Scientist: A tryptophan sits on a strand at this site, beside a loop rich in aromatic residues. What protein is it, and what is bound there?

Colleague: The target is an addiction module toxin of the RelE/StbE family from Aquimonas voraii, possibly just one domain, and the design is a 78-residue minibinder. All structures and binding effects here are computed, and none is measured.

Scientist: Here is the target sequence: MSTRSSPSGASILKVRWTRLALADFASAQRYIAAENPQAATDIARRIRVSVLKLVQFPYIGRPGDDLKSREWRVQRTPYLLVYRLSGDMIEIIRVWHEKRDPQLMR

And here is the starting binder: DDNYELRKALYDLVLYVFNGEGTKKKALKAVKKVIKKSKDSKDRKVYKKLKKQIKKGKFDEESKESLKKIYNDFMAKQ

Here is the predicted structure of the unmutated complex.
Amino acid sequence: MSTRSSPSGASILKVRWTRLALADFASAQRYIAAENPQAATDIARRIRVSVLKLVQFPYIGRPGDDLKSREWRVQRTPYLLVYRLSGDMIEIIRVWHEKRDPQLMR
Amino acid sequence: DDNYELRKALYDLVLYVFNGEGTKKKALKAVKKVIKKSKDSKDRKVYKKLKKQIKKGKFDEESKESLKKIYNDFMAKQ
Repeated sequence: MSTRSSPSGASILKVRWTRLALADFASAQRYIAAENPQAATDIARRIRVSVLKLVQFPYIGRPGDDLKSREWRVQRTPYLLVYRLSGDMIEIIRVWHEKRDPQLMR
Repeated sequence: DDNYELRKALYDLVLYVFNGEGTKKKALKAVKKVIKKSKDSKDRKVYKKLKKQIKKGKFDEESKESLKKIYNDFMAKQ
């Protein structure tokens, strides 16, 4: 599959995951797979799709409380991606379970 | 605040067009708001095309790419 051209300008070129984000993802995967391996696979796919969405829309996540990070809900899952922007890079810093934020329920 | 209203309407529009989130009615409300609030005539042309496309339920790639650029440029300045 050839992608000869990329959007020029302010496009995100790199995605990195912190060690904490990888550990969050691994823990979530183990927890879900213990009950339903197919759900674990589906949630992993949805997380990947959400990361691709952040590449297209780096600012789509709401600003986090520390004003340095942003939060984006993974569609149809209880998980949030916590990420930050650095130049043309997105760094995924946490994968959090959503029930901690009652403001999202309004 | 007019800037907040524009940001929220653009956000709702992007969610509908790119994520399938929200309703057609909410998306039409959002696109009408950005047409009214936008100070850029080129952006308004894009929004007017999107309004027709929302009504039809079908988006062309040029309009989607234009909306993406508008949103990302707008948010980069916030």

How do they meet?

Colleague: On the binder's first helix, Y11, V14, L15, F18 and N19 cover the target's K53, F57, I60, W72 and Q75, with E21 in the following loop. On its fourth helix, K68, Y71, N72, M75 and A76 face the target's Q56, F57, Y59 and I60. Each variant is compared with the parent, the best design up to that point.

Scientist: What does the binder mutation E21L do?

Colleague: It underperforms badly in silico. The glutamate hydrogen-bonds to the target's Q75, which leucine's side chain cannot do. The variant has no reliable modelled placement, so the lost bond is only a possible cause.

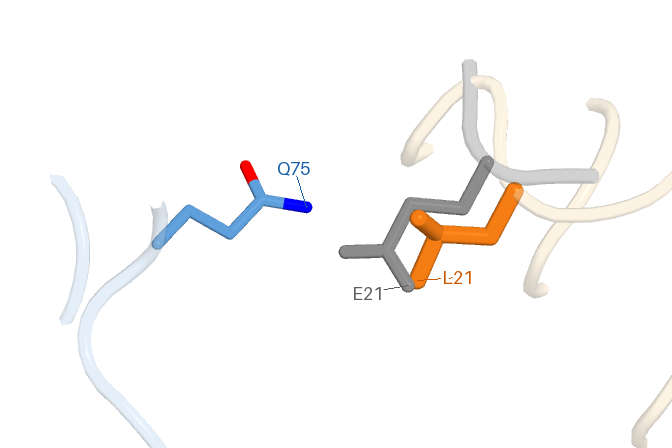
E21L near the target's Q75, with the old side chain gray, the new one orange and target residues blue. These views use one predicted model apiece and draw its polar contacts as dashes; the text goes by what most predictions agree on, which may be fewer bonds.

Scientist: And Y11H, on the first helix?

Colleague: That variant is predicted to bind more tightly and becomes the parent. Both rings rest against the target's I60, so the contacts don't explain the gain. A smaller, more polar ring may simply fit this spot better.

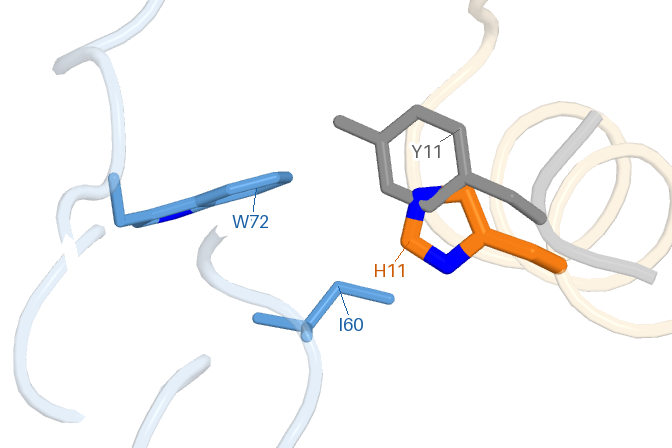
Y11H beside the target's I60 and W72.

Scientist: What about K68Y together with M75Y?

Colleague: Predicted binding is much weaker. In the parent, K68 lies against the target's F57 and M75 against its Y59. Rigid rings might crowd places that flexible chains fit, but the new complex is too uncertain to read, and neither mutation can be blamed alone.

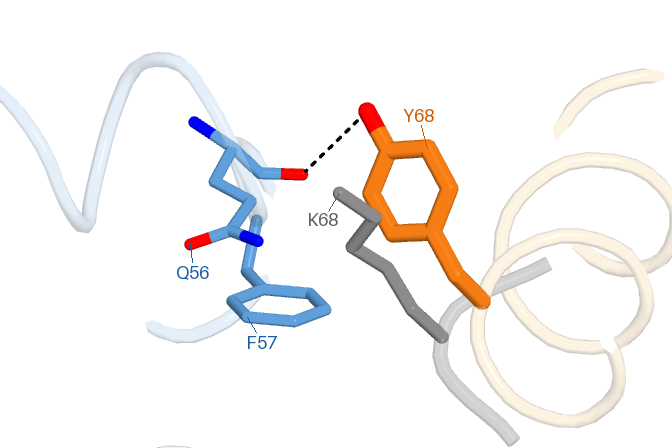
K68Y with the target's Q56 and F57.

Scientist: How does F18M fare?

Colleague: It underperforms by a wide margin in silico. Methionine keeps both the backbone hydrogen bond to the target's K53 and the contact with its F57. With the partners unchanged, I can only infer that a flat ring suits F57 better than a flexible chain does.

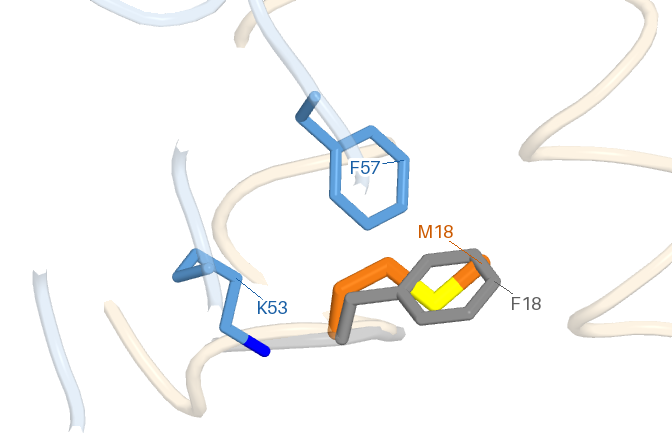
F18M next to the target's K53 and F57.

Scientist: Back in the loop, what comes of E21M?

Colleague: The variant is predicted to bind more weakly. In this parent the glutamate only grazes the target's W72 and Q75, and methionine does the same. Losing the charge may matter, though the contacts don't show how.

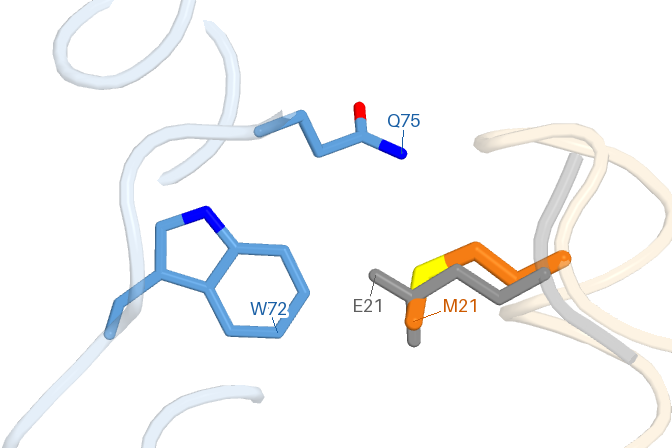
E21M near the target's W72 and Q75.

Scientist: What happens with N72Q on the binder's fourth helix?

Colleague: It is predicted to bind far more weakly. The asparagine hydrogen-bonds to the backbone of the target's Q56. Glutamine carries the same amide one carbon farther out, which could spoil the geometry, but its complex cannot be modelled with confidence.

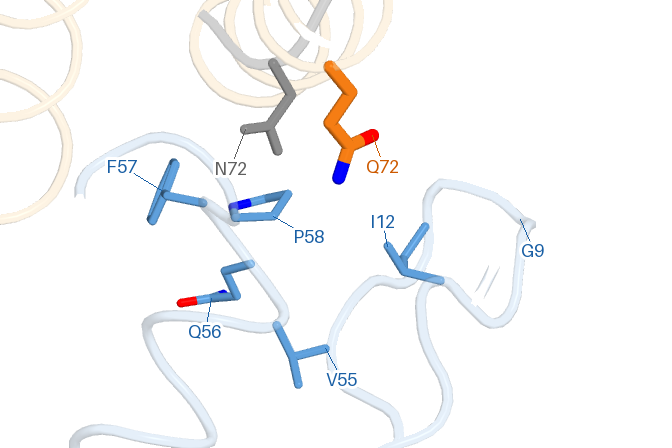
N72Q with target residues including V55, Q56, F57 and P58.

Scientist: And N19S?

Colleague: Serine underperforms in silico. The asparagine nestles against the target's K53, W72 and Q75 and makes a backbone hydrogen bond to Q75. Serine trades all that for a hydrogen bond to K53, while the binder's F18 loses its backbone bond to that lysine. The new bond apparently doesn't repay the lost coverage.

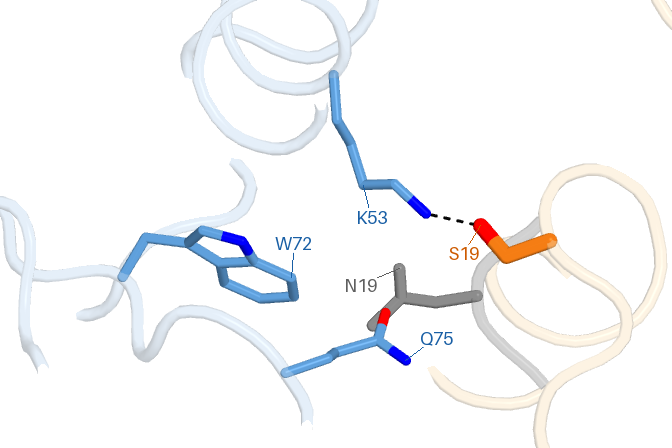
N19S among the target's K53, W72 and Q75.

Scientist: What does K68T do?

Colleague: It weakens predicted binding sharply. Lysine's long chain reaches the target's F57, whereas threonine is short, uncharged and less comfortable in a helix. Any of those could matter, since the variant gives no trustworthy binding arrangement.

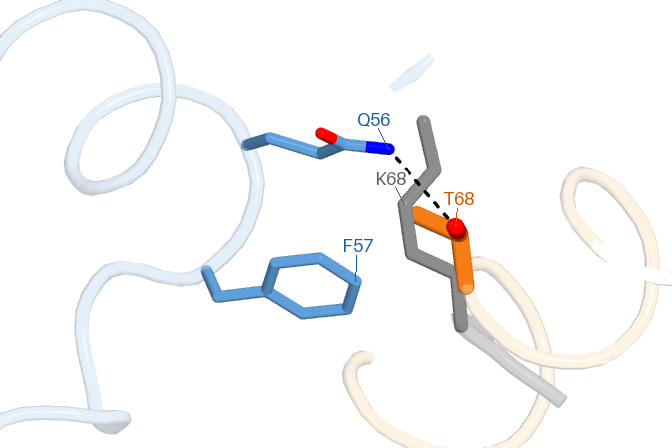
K68T beside the target's Q56 and F57.

Scientist: How about E21P?

Colleague: This one underperforms the parent in silico. Glutamate brushes the target's W72 and Q75, and proline brushes only Q75. It also removes the charge and constrains the loop, but such faint contacts can't settle the cause.

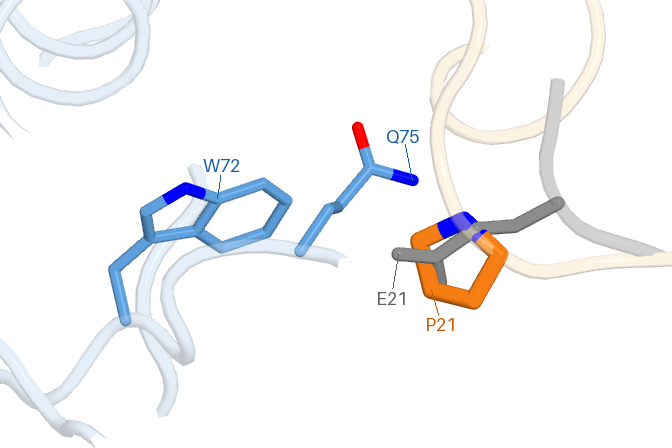
E21P near the target's W72 and Q75.

Scientist: And A76N, toward the binder's C-terminus?

Colleague: Predicted binding is far weaker. Alanine's methyl group sits against the target's Y59, and asparagine replaces that contact with a hydrogen bond to the same tyrosine. A polar group has to give up water to make such a bond, so a small nonpolar contact may be worth more here.

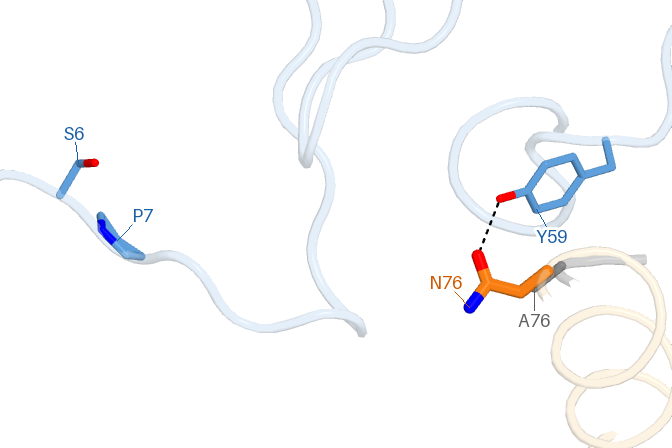
A76N with the target's S6, P7 and Y59.

Scientist: What is the outcome for N19V?

Colleague: It outperforms in silico, and the parent now carries Y11H and N19V. Valine loses the contact with the target's K53 but stays against W72 and Q75, keeping the backbone bond to Q75. A nonpolar side chain probably suits the tryptophan better than an amide or serine's hydroxyl does.

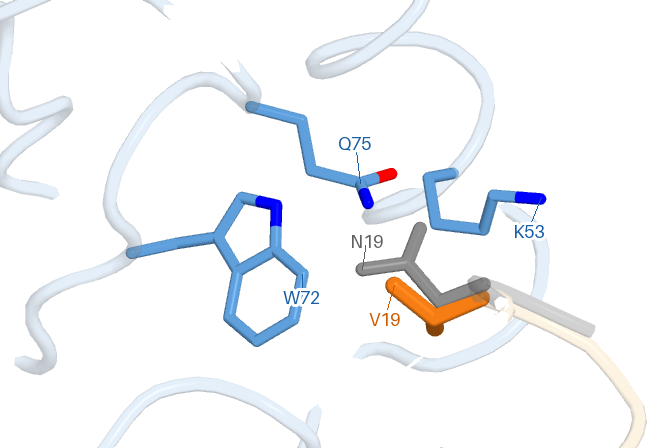
N19V among the target's K53, W72 and Q75.

Scientist: And K68R?

Colleague: It performs about the same in silico, so the lysine stays. Arginine leans on the target's F57 just as lysine does. Set beside the threonine result, that suggests this position favors length, positive charge or both.

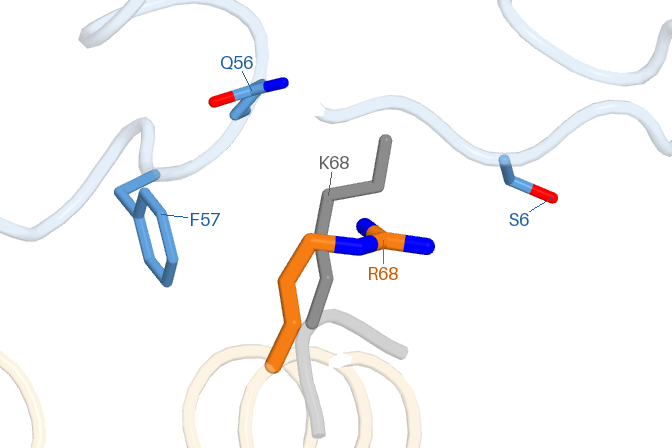
K68R with the target's S6, Q56 and F57.

Scientist: What does D73N do on the same helix?

Colleague: Predicted binding is essentially unchanged, and the parent stays as it is. Neither aspartate nor asparagine has a lasting contact with the target, which fits the charge making little difference.

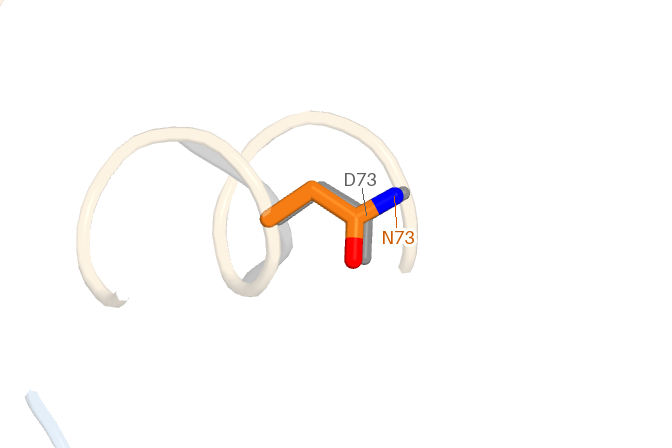
D73N, with no target residue close enough to be drawn.

Scientist: How does Y71F compare?

Colleague: It underperforms heavily in silico. The tyrosine lies against the target's F57 and I60. Phenylalanine keeps those and adds Y59, and the binder's H11 gains a hydrogen bond to the backbone of I60. The contacts therefore don't explain the loss. The hydroxyl seems to matter in some way they miss.

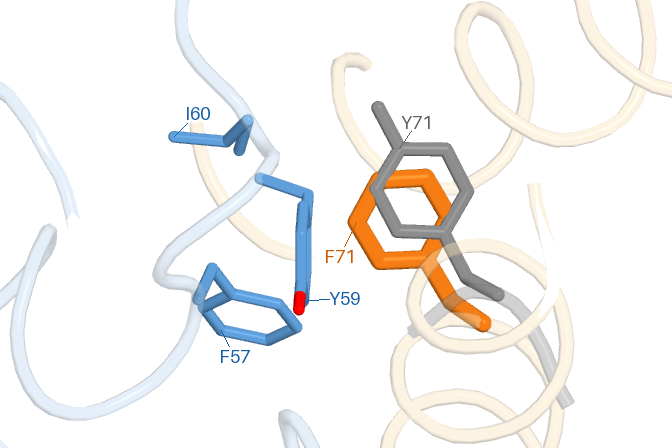
Y71F against the target's F57, Y59 and I60.

Scientist: What about N72L in the binder?

Colleague: The variant is predicted to bind much more weakly and has no dependable docked position. Leucine is near asparagine in size, but its side chain cannot hydrogen-bond to the backbone of the target's Q56. Together with the glutamine result, this suggests that both the amide and its reach count.

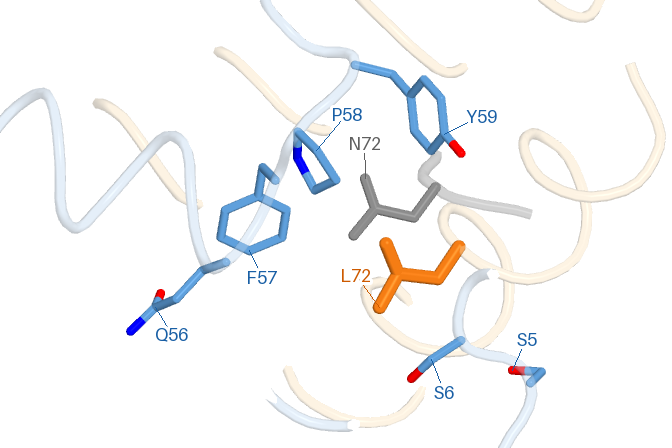
N72L with target residues including Q56, F57, P58 and Y59.

Scientist: And E21Q combined with K68L?

Colleague: The pair underperforms severely in silico. In the parent, E21 skims the target's R73 and Q75, and K68 meets its F57. Both mutations remove a charge, but the resulting complex is too doubtful to interpret, and their effects can't be separated.

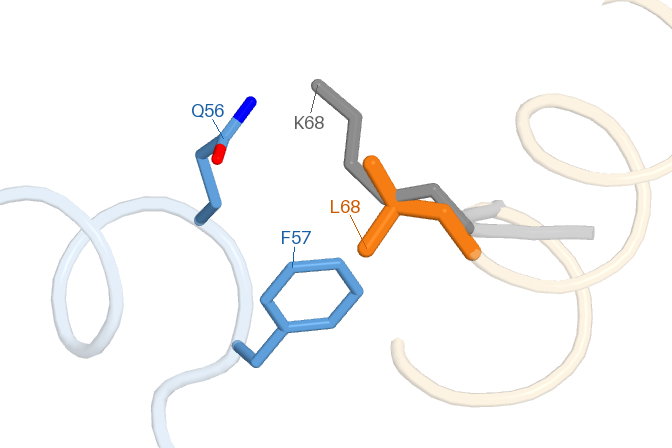
K68L beside the target's Q56 and F57.

Scientist: What of K69L with Y71F?

Colleague: Together they are predicted to bind far more weakly. Position 69 has no persistent target contact as either residue. F71 again adds the target's Y59 to F57 and I60, and the binder's H11 again bonds to the I60 backbone. Y71F alone causes a large drop too, so it could account for this one.

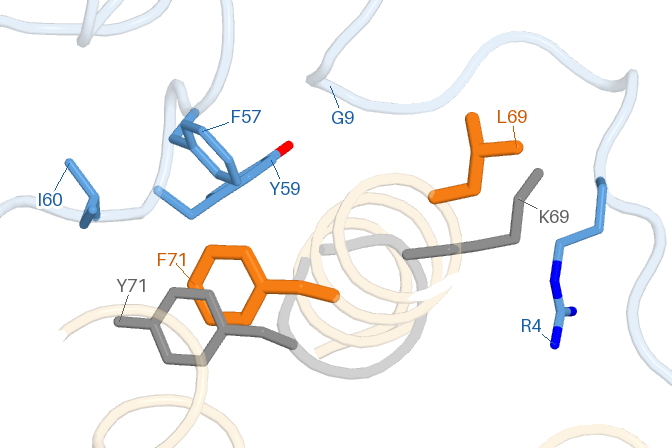
Y71F and K69L, with target residues including F57, Y59 and I60.

Scientist: How does V19F with D73N turn out?

Colleague: That variant is predicted to bind more tightly, and both mutations pass into the parent. Phenylalanine keeps valine's contacts with the target's W72 and Q75, backbone bond included, and extends to K53, F57 and I60. N73 still makes no stable target contact. Since D73N alone is neutral, the gain probably comes from the ring bridging the target's tryptophan and its hydrophobic loop.

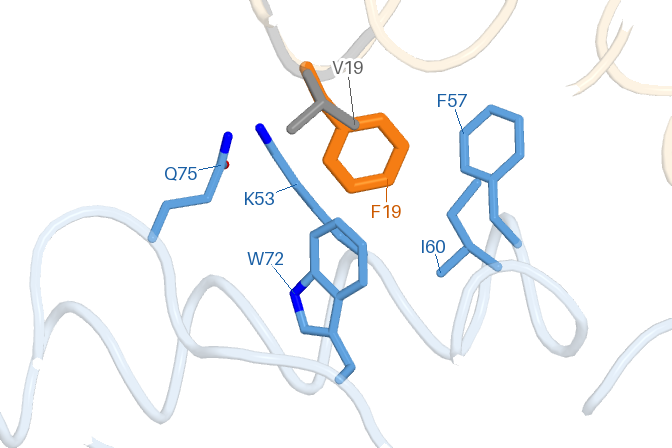
V19F among the target's K53, F57, I60, W72 and Q75.

Scientist: And F18L next door?

Colleague: It underperforms greatly in silico. Leucine still touches the target's F57, but the binder's F19 loses its packing with Q75. The binder's Y71 also loses F57, while gaining a hydrogen bond to the target's Y59 backbone. As with methionine, the aromatic ring seems to be missed, and here it may also help position its neighbors.

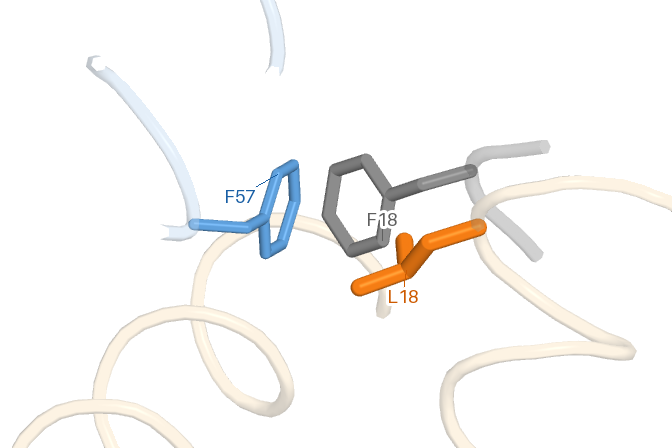
F18L next to the target's F57.

Scientist: Which design is best overall?

Colleague: The one carrying Y11H, N19F and D73N relative to the start. It far outperforms the starting binder in silico, and its interface is predicted with confidence. Its sequence is: DDNYELRKALHDLVLYVFFGEGTKKKALKAVKKVIKKSKDSKDRKVYKKLKKQIKKGKFDEESKESLKKIYNNFMAKQ

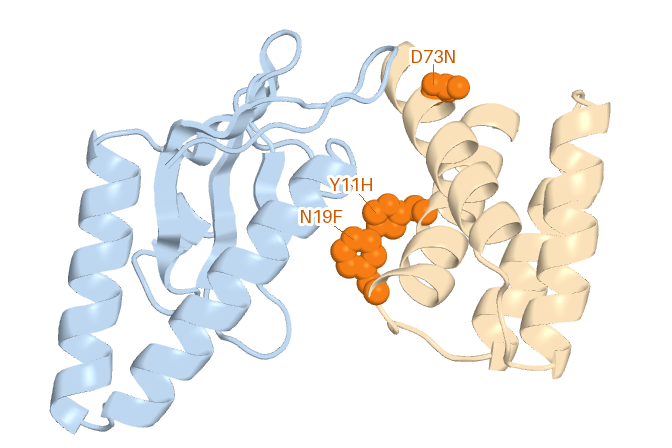
The whole final complex, with the target pale blue, the binder pale orange and the side chains that differ from the start as orange spheres.

Scientist: So what does this target want from a binder?

Colleague: The predictions favor covering the target's F57, I60 and W72 with well-fitted, largely nonpolar side chains. On the binder, that means phenylalanine at 18 and 19, tyrosine at 71, and histidine over tyrosine at 11. V14 and L15 complete that surface, though neither is varied here.

Around it, they favor glutamate at binder position 21 near the target's Q75, and asparagine at 72 for the backbone of its Q56. Position 68 suits a long, positive side chain against the target's F57, and in the final model that lysine also hydrogen-bonds to Q56. Alanine at 76 faces the target's Y59 alongside M75, which is never changed alone. Position 73 accepts aspartate or asparagine.

They disfavor giving up the ring at 18 or the hydroxyl at 71, replacing E21 or the binder's N72, and placing serine at 19, threonine at 68 or asparagine at 76. At this site, an added hydrogen bond or contact does not by itself mean tighter predicted binding.